# Editing a minibinder against an Enterococcus fibronectin type III-like domain-containing protein

Target sequence: MSYTTFSMSPISIKEKGKNCLKVTTTVSNKGSRDGYEVVQLYIGAQYGRYIRPTKDLVAYKKVFVKSGDSVTVSFELTNKDFKYYDEEFNEIIDDGAYWIMVGNDSSQALTNKEEIEVRINE

Starting binder, 94 residues: SNAERIRKLAYKYYMSIVQGEVEEEDAEELLKEVKKLVDEKLYKEFKKATYDLLNYVKEKLEKGNFPKSERDKYAENLKKAVHAVMEYIREQEQ

This is the structural model for those sequences.
Amino acid sequence: MSYTTFSMSPISIKEKGKNCLKVTTTVSNKGSRDGYEVVQLYIGAQYGRYIRPTKDLVAYKKVFVKSGDSVTVSFELTNKDFKYYDEEFNEIIDDGAYWIMVGNDSSQALTNKEEIEVRINE
Amino acid sequence: SNAERIRKLAYKYYMSIVQGEVEEEDAEELLKEVKKLVDEKLYKEFKKATYDLLNYVKEKLEKGNFPKSERDKYAENLKKAVHAVMEYIREQEQ
């Protein structure tokens, strides 16, 4: 028996007010068996300090998709989701450009990403 | 220094957690070193903070739901425990 094959659409990002983003993707089961797929959302700063997490797994959903079907998966992000600790364990939230990356693992997520601009004081 | 070594191990553990690369060995390595350097009461508090974060993340990854805001509450407890351990060690080395 073969395991099933999933595909994931390019992500769509919509602003839902100044401090909320909605990130959406569609998971399709292209194989012959029902199954679960994981959908991981990472945030990565484009620029910044050398020593910080290069990606932060901020959301994770596991979805059941019947053979031949598709499921829409969405996440809501706020400014707090862009918080990180530096190597001294100081809490940092920087304005700037970030990647939003979505995939079934970090490799796929690196190829399914969109840039956003974070403005804490707006 | 021993305080800085613990900070680096704790940050390595924290990085593995936030990057979705949850490894029990990183927690075990951190706890092994902290146990050598602090009293039993502080060690137990540190161990609780460390494993509370690990177990939370492992459970949520297994269940397929991972709210960062809730994870961050556990991470804050780890941060406080790290600072307490570092302060303890620095006092012992003076």

The site spans two stretches of the target. One runs from P53 to K62, passing from a loop into a strand that carries the acidic D56. The other, from D81 to E91, mixes the aromatic Y85 and F89 with several acidic residues. The binder meets them mainly through helices 1 and 4 and a short strand. All structures and outcomes here are computed, and none is measured. Each round is compared with the reference, the best design so far.

## Round 1: R7→Y

R7→Y, in binder helix 1, makes predicted affinity fall sharply. The arginine forms a salt bridge with target E88, hydrogen-bonds to the E87 backbone and lies against E88 and F89. With tyrosine, the complex cannot be modelled with confidence, so its contacts are unknown. A bulky, neutral ring is probably a poor match for this acidic loop.

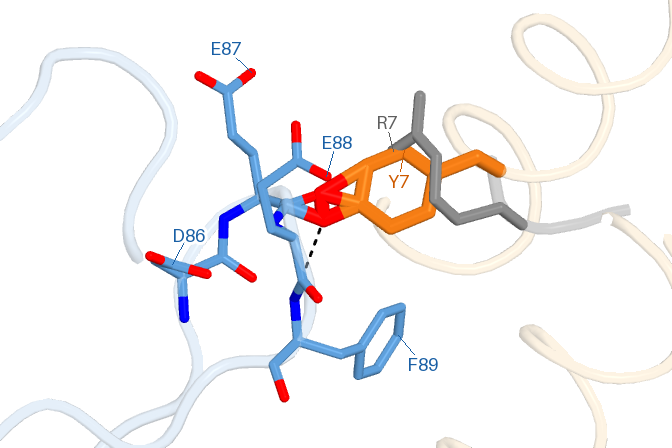
R7→Y beside target D86, E87, E88 and F89, with the old side chain in gray, the new one in orange and target residues in blue. Throughout, dashed lines are the polar contacts of just the one model drawn; some don't hold up in repeat predictions, and the text doesn't count them.

## Round 2: R7→A

R7→A is computed to be unfavorable, though less severely. Alanine only grazes target E87 and F89, giving up the salt bridge and hydrogen bond. Farther away, binder K68 loses its salt bridge to target D56. Since both a small and a large neutral residue fare worse, arginine's charge and reach seem to matter. R7 stays.

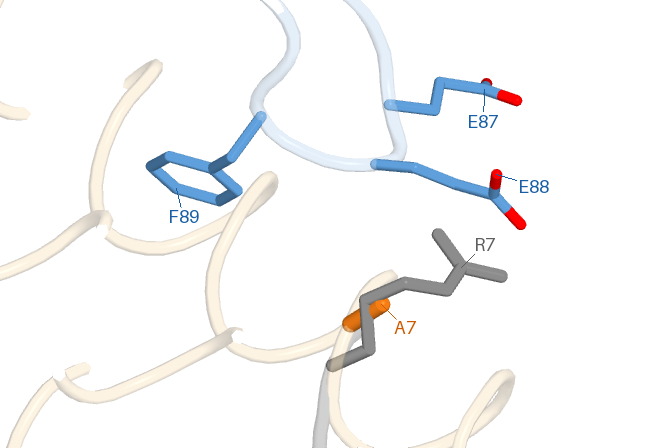
R7→A with target E87, E88 and F89.

## Round 3: K68→L

Predicted affinity falls with K68→L, in binder helix 4. Leucine keeps lysine's packing against target V58 and D81, but loses the salt bridge to D56 and the hydrogen bond to the K83 backbone. Binder Q19 also loses its hold on the target's P53–K55 loop. Packing alone apparently cannot replace the charged tip, and K68 stays.

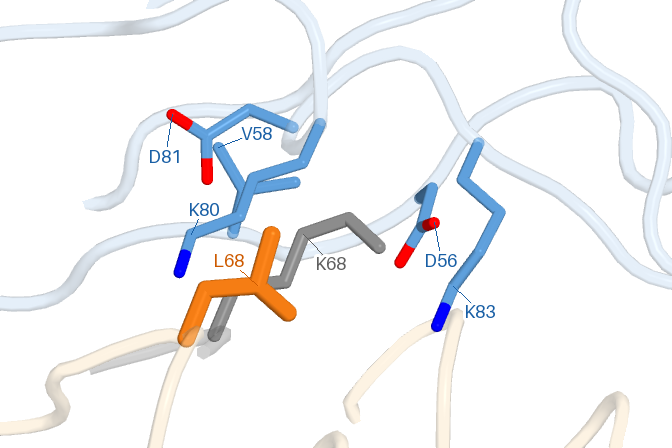
K68→L among target D56, V58, K80, D81 and K83.

## Round 4: F66→M

F66→M, in the binder's strand, leaves predicted affinity about the same. Phenylalanine rests on target L57, A59 and Y60 and shares a backbone hydrogen bond with Y60. Methionine retains only the L57 contact. The contacts do not explain why this costs so little, and the edit is not kept.

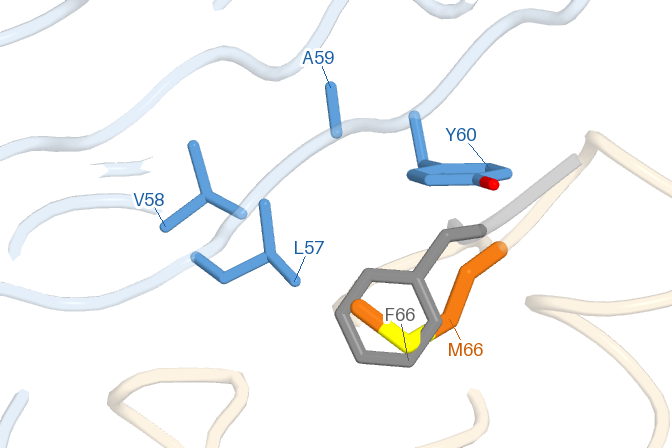
F66→M beside target L57, V58, A59 and Y60.

## Round 5: F66→Y

With F66→Y, predicted affinity rises. Tyrosine preserves phenylalanine's contacts, including the backbone hydrogen bond to target Y60, and also packs against V58. The gain plausibly comes from fuller coverage of the target strand, whose exposed backbone can suit a ring with a polar tip. This design becomes the reference.

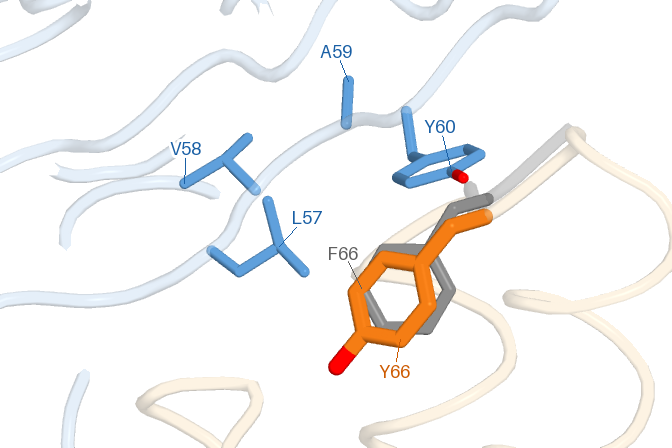
F66→Y beside target L57, V58, A59 and Y60.

## Round 6: Q19→E

Q19→E, in binder helix 1, is computed to be neutral. Like glutamine, glutamate lies against target P53 and K55 and hydrogen-bonds to both the side chain and backbone of T54. The new charge forms no salt bridge with K55, which already pairs with binder E21. Q19 stays.

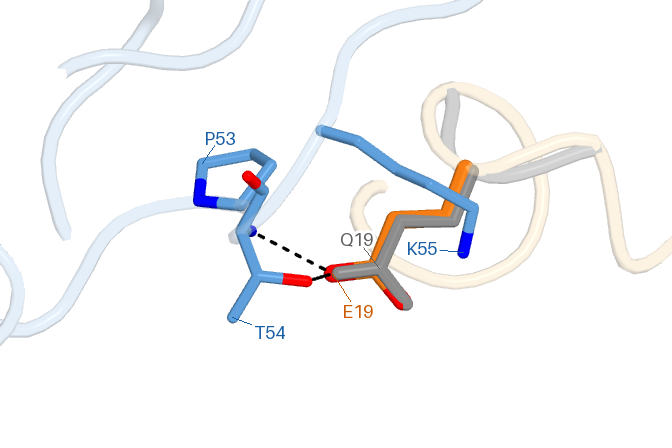
Q19→E with target P53, T54 and K55.

## Round 7: K79→A

Predicted affinity holds steady with K79→A, in binder helix 4. Alanine still packs against target Y85 and F89, suggesting that the part of the side chain nearest the helix is enough for this contact. Other contacts shift with no net benefit, and K79 stays.

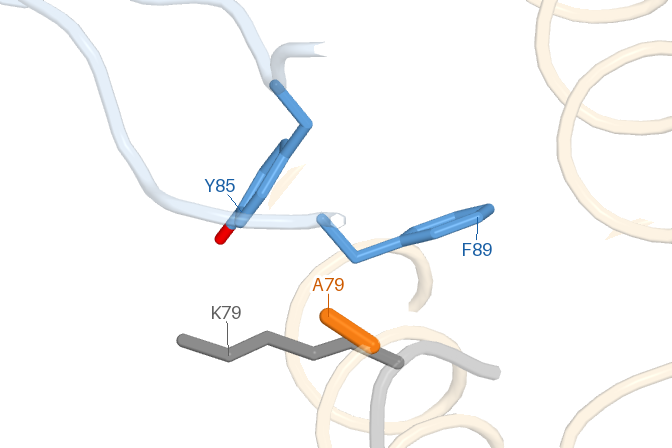
K79→A against target Y85 and F89.

## Round 8: H83→K

H83→K, farther along binder helix 4, is expected to make little difference. Histidine only brushes target E88 and F89, and lysine finds no lasting partner. A positive charge near the acidic loop seems to add little unless it pairs with something. The reference is unchanged.

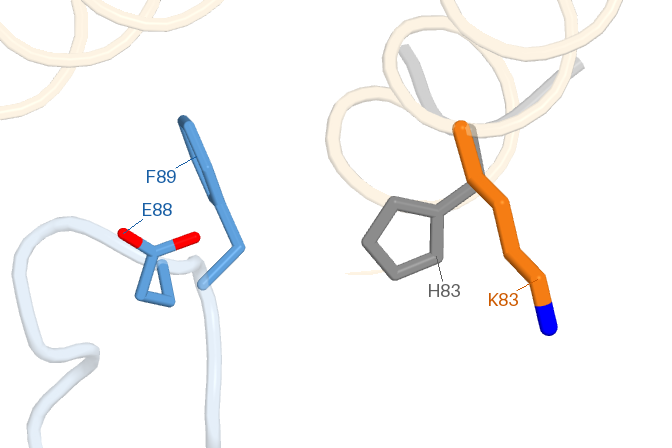
H83→K near target E88 and F89.

## Round 9: K60→S

The edit K60→S, in binder helix 3, has no clear effect on predicted affinity. Lysine is in marginal contact with target Y60, and serine makes no stable contact. The backbone of neighboring binder L61 loses its hydrogen bond to target Y60, apparently at little cost. The lysine stays.

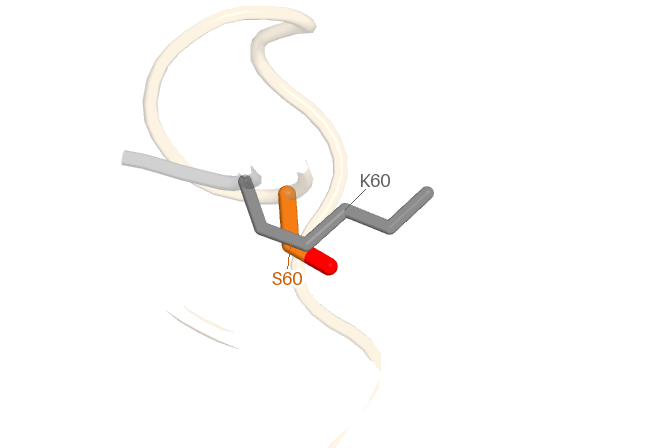
K60→S, with no target residue near enough to be drawn.

## Round 10: K79→R

K79→R is computed to be neither favorable nor unfavorable. Arginine keeps the packing on target Y85 and F89 and reaches E91, but without forming a salt bridge. Together with the alanine result, this suggests that length and charge matter little here. The edit is dropped.

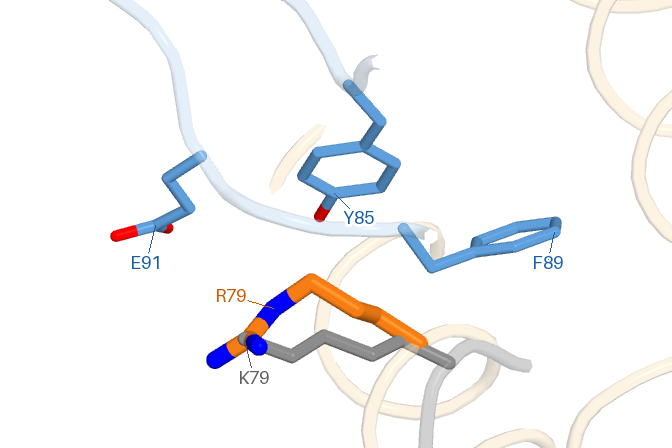
K79→R with target Y85, F89 and E91.

## Round 11: M86→L

Predicted affinity hardly moves with M86→L, in binder helix 4. Neither side chain makes a persistent contact with the target, so this conservative swap has little to act on directly. M86 stays.

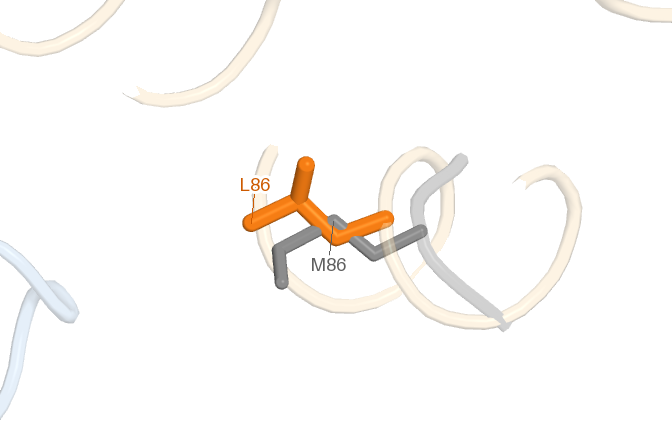
M86→L, with no target residue within drawing range.

## Round 12: Y66→D

Y66→D is expected to hurt binding. Aspartate only skims target V58, A59 and Y60, losing tyrosine's packing and the backbone hydrogen bond to Y60. Binder Y14 and Q19 lose hydrogen bonds too. Methionine also shed contacts here without a clear penalty, so the likelier problem is a short, charged group on a largely nonpolar surface. Y66 stays.

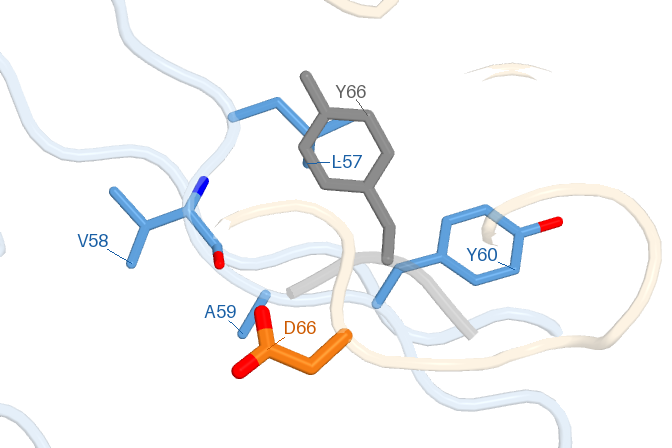
Y66→D beside target L57, V58, A59 and Y60.

## Round 13: R71→Y

R71→Y, in binder helix 4, is computed to be strongly unfavorable. Arginine forms a salt bridge with target D56 and a hydrogen bond to the L57 backbone, whereas tyrosine makes no lasting contact. Binder Y11 and Y14 also lose contacts with target Y85. R71 appears to anchor the middle of the interface and is retained.

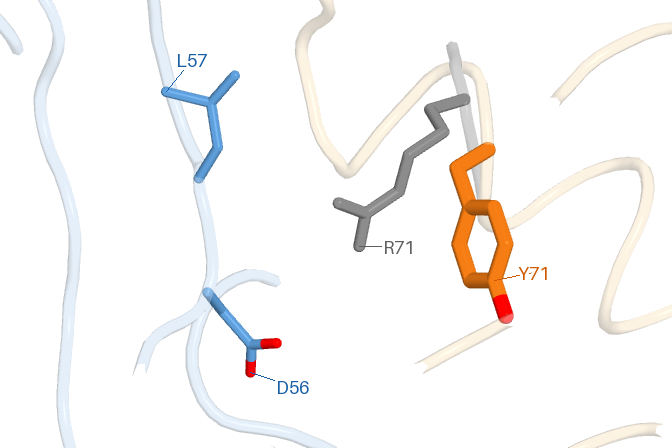
R71→Y with target D56 and L57.

## Round 14: P67→L

Predicted affinity rises sharply with P67→L, in the binder's strand. Proline grazes target V58, and leucine just as lightly touches V58 and A59, too small a difference to explain the result. Elsewhere, binder Y14 gains packing on target P53, the backbone of binder E62 hydrogen-bonds to target K62, and binder Q19 trades contacts with target P53 and T54 for a hydrogen bond to K55.

Proline restricts the backbone and lacks an amide hydrogen, so replacing it may let the binder's strand settle better against the target's. This design, carrying F66→Y + P67→L, becomes the reference.

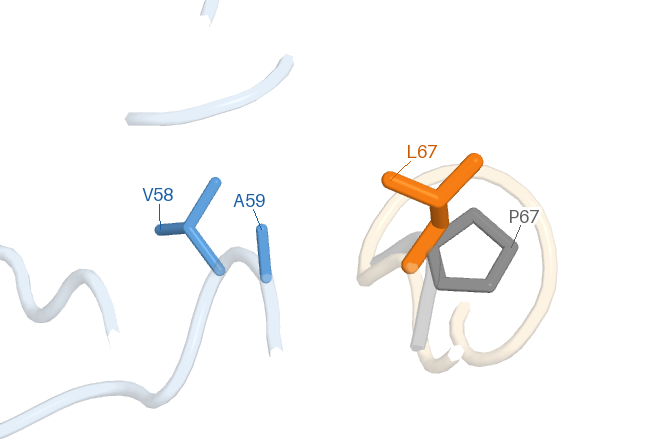
P67→L next to target V58 and A59.

## Round 15: V18→I

V18→I, in binder helix 1, leaves predicted affinity level. Isoleucine keeps valine's packing on target P53 and its backbone hydrogen bond with L57, and adds contact with D56. Binder Y11, Y14 and Q19 lose contacts, perhaps offsetting that addition. V18 stays.

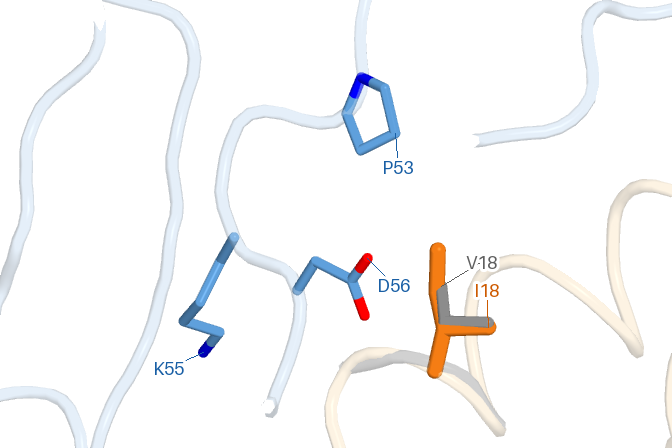
V18→I with target P53, K55 and D56.

## Round 16: K63→Q

No appreciable change in binding is predicted for K63→Q, in binder helix 3. Both residues sit at the fringe of target K62. Removing a positive charge there might ease repulsion, but the contact is probably too slight to matter. The edit is not kept.

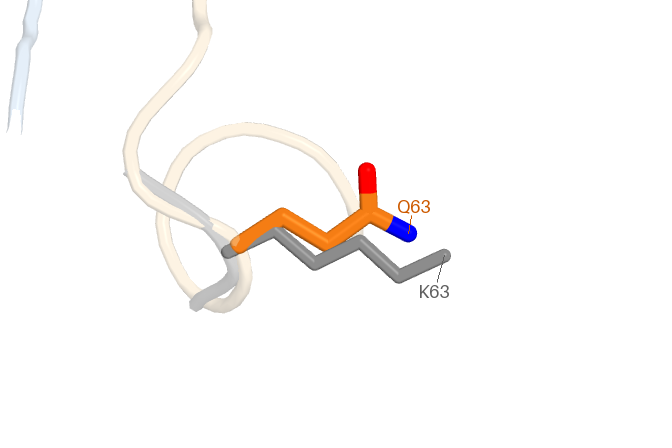
K63→Q, with no target residue close enough to show.

## Round 17: E62→N

E62→N, also in binder helix 3, is expected neither to help nor to hurt. The glutamate's backbone hydrogen-bonds to target K62, while asparagine is only in faint contact with it. That bond seems dispensable, making it an unlikely sole source of the gain from P67→L. Binder E62 stays.

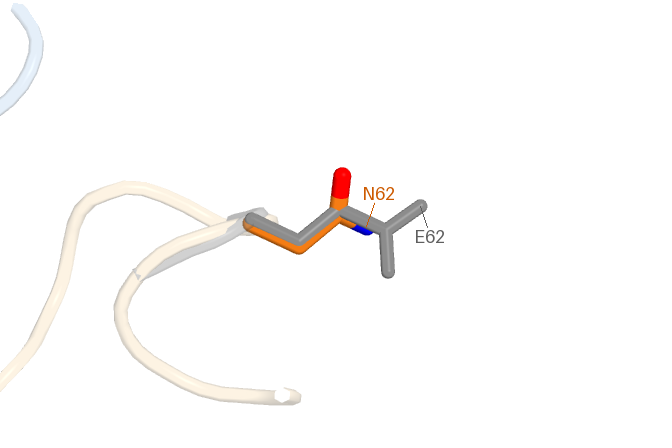
E62→N, with no target residue near enough to appear.

## Round 18: A75→L

With A75→L, in binder helix 4, predicted affinity is essentially unchanged. Leucine packs against target Y85, which alanine scarcely reaches. Meanwhile, binder D72 loses its salt bridge to target K83 and binder Q19 shifts back toward target P53 and T54, so gains and losses may cancel. A75 stays.

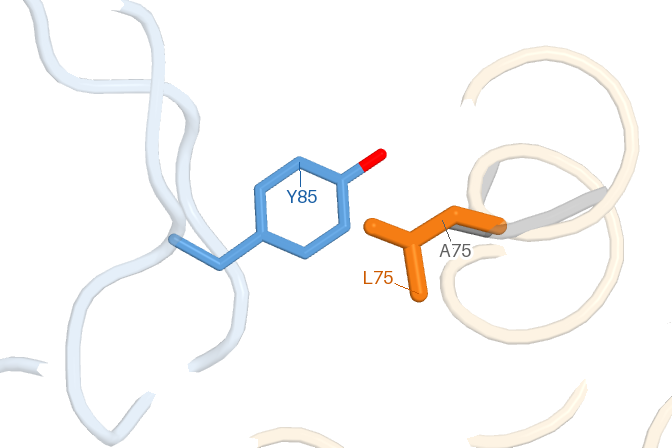
A75→L against target Y85.

## The resulting design

The best design carries F66→Y + P67→L. Its interface is modelled with confidence, and its predicted affinity is far above that of the start.

Final sequence: SNAERIRKLAYKYYMSIVQGEVEEEDAEELLKEVKKLVDEKLYKEFKKATYDLLNYVKEKLEKGNYLKSERDKYAENLKKAVHAVMEYIREQEQ

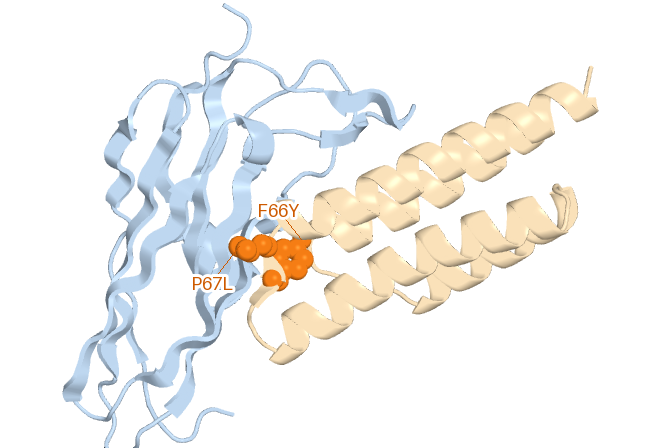
The final complex, with the target in pale blue, the binder in pale orange and the side chains that differ from the start as orange spheres.

## What this target wants from a binder

The predictions favor long, positively charged side chains at binder positions 7, 68 and 71. In the final model, R7 pairs with target E87 and E88, while K68 and R71 share target D56. Each also hydrogen-bonds to the target backbone.

Along the target's L57–Y60 strand, they favor a bulky, uncharged residue at binder position 66. Tyrosine is the best of those tried, and in the final model it also hydrogen-bonds to the target L57 backbone. At binder position 67, leucine is strongly preferred to proline, possibly for backbone reasons.

Binder Y11 and Y14 cover target Y85 and F89 in the model, though neither was edited to test its importance. Binder positions 18, 19, 60, 62, 63, 75, 79, 83 and 86 tolerate the changes tried without a clear gain. The predictions argue against neutral replacements for the three basic anchors, especially tyrosine at 7 or 71, and against aspartate at 66 or proline at 67.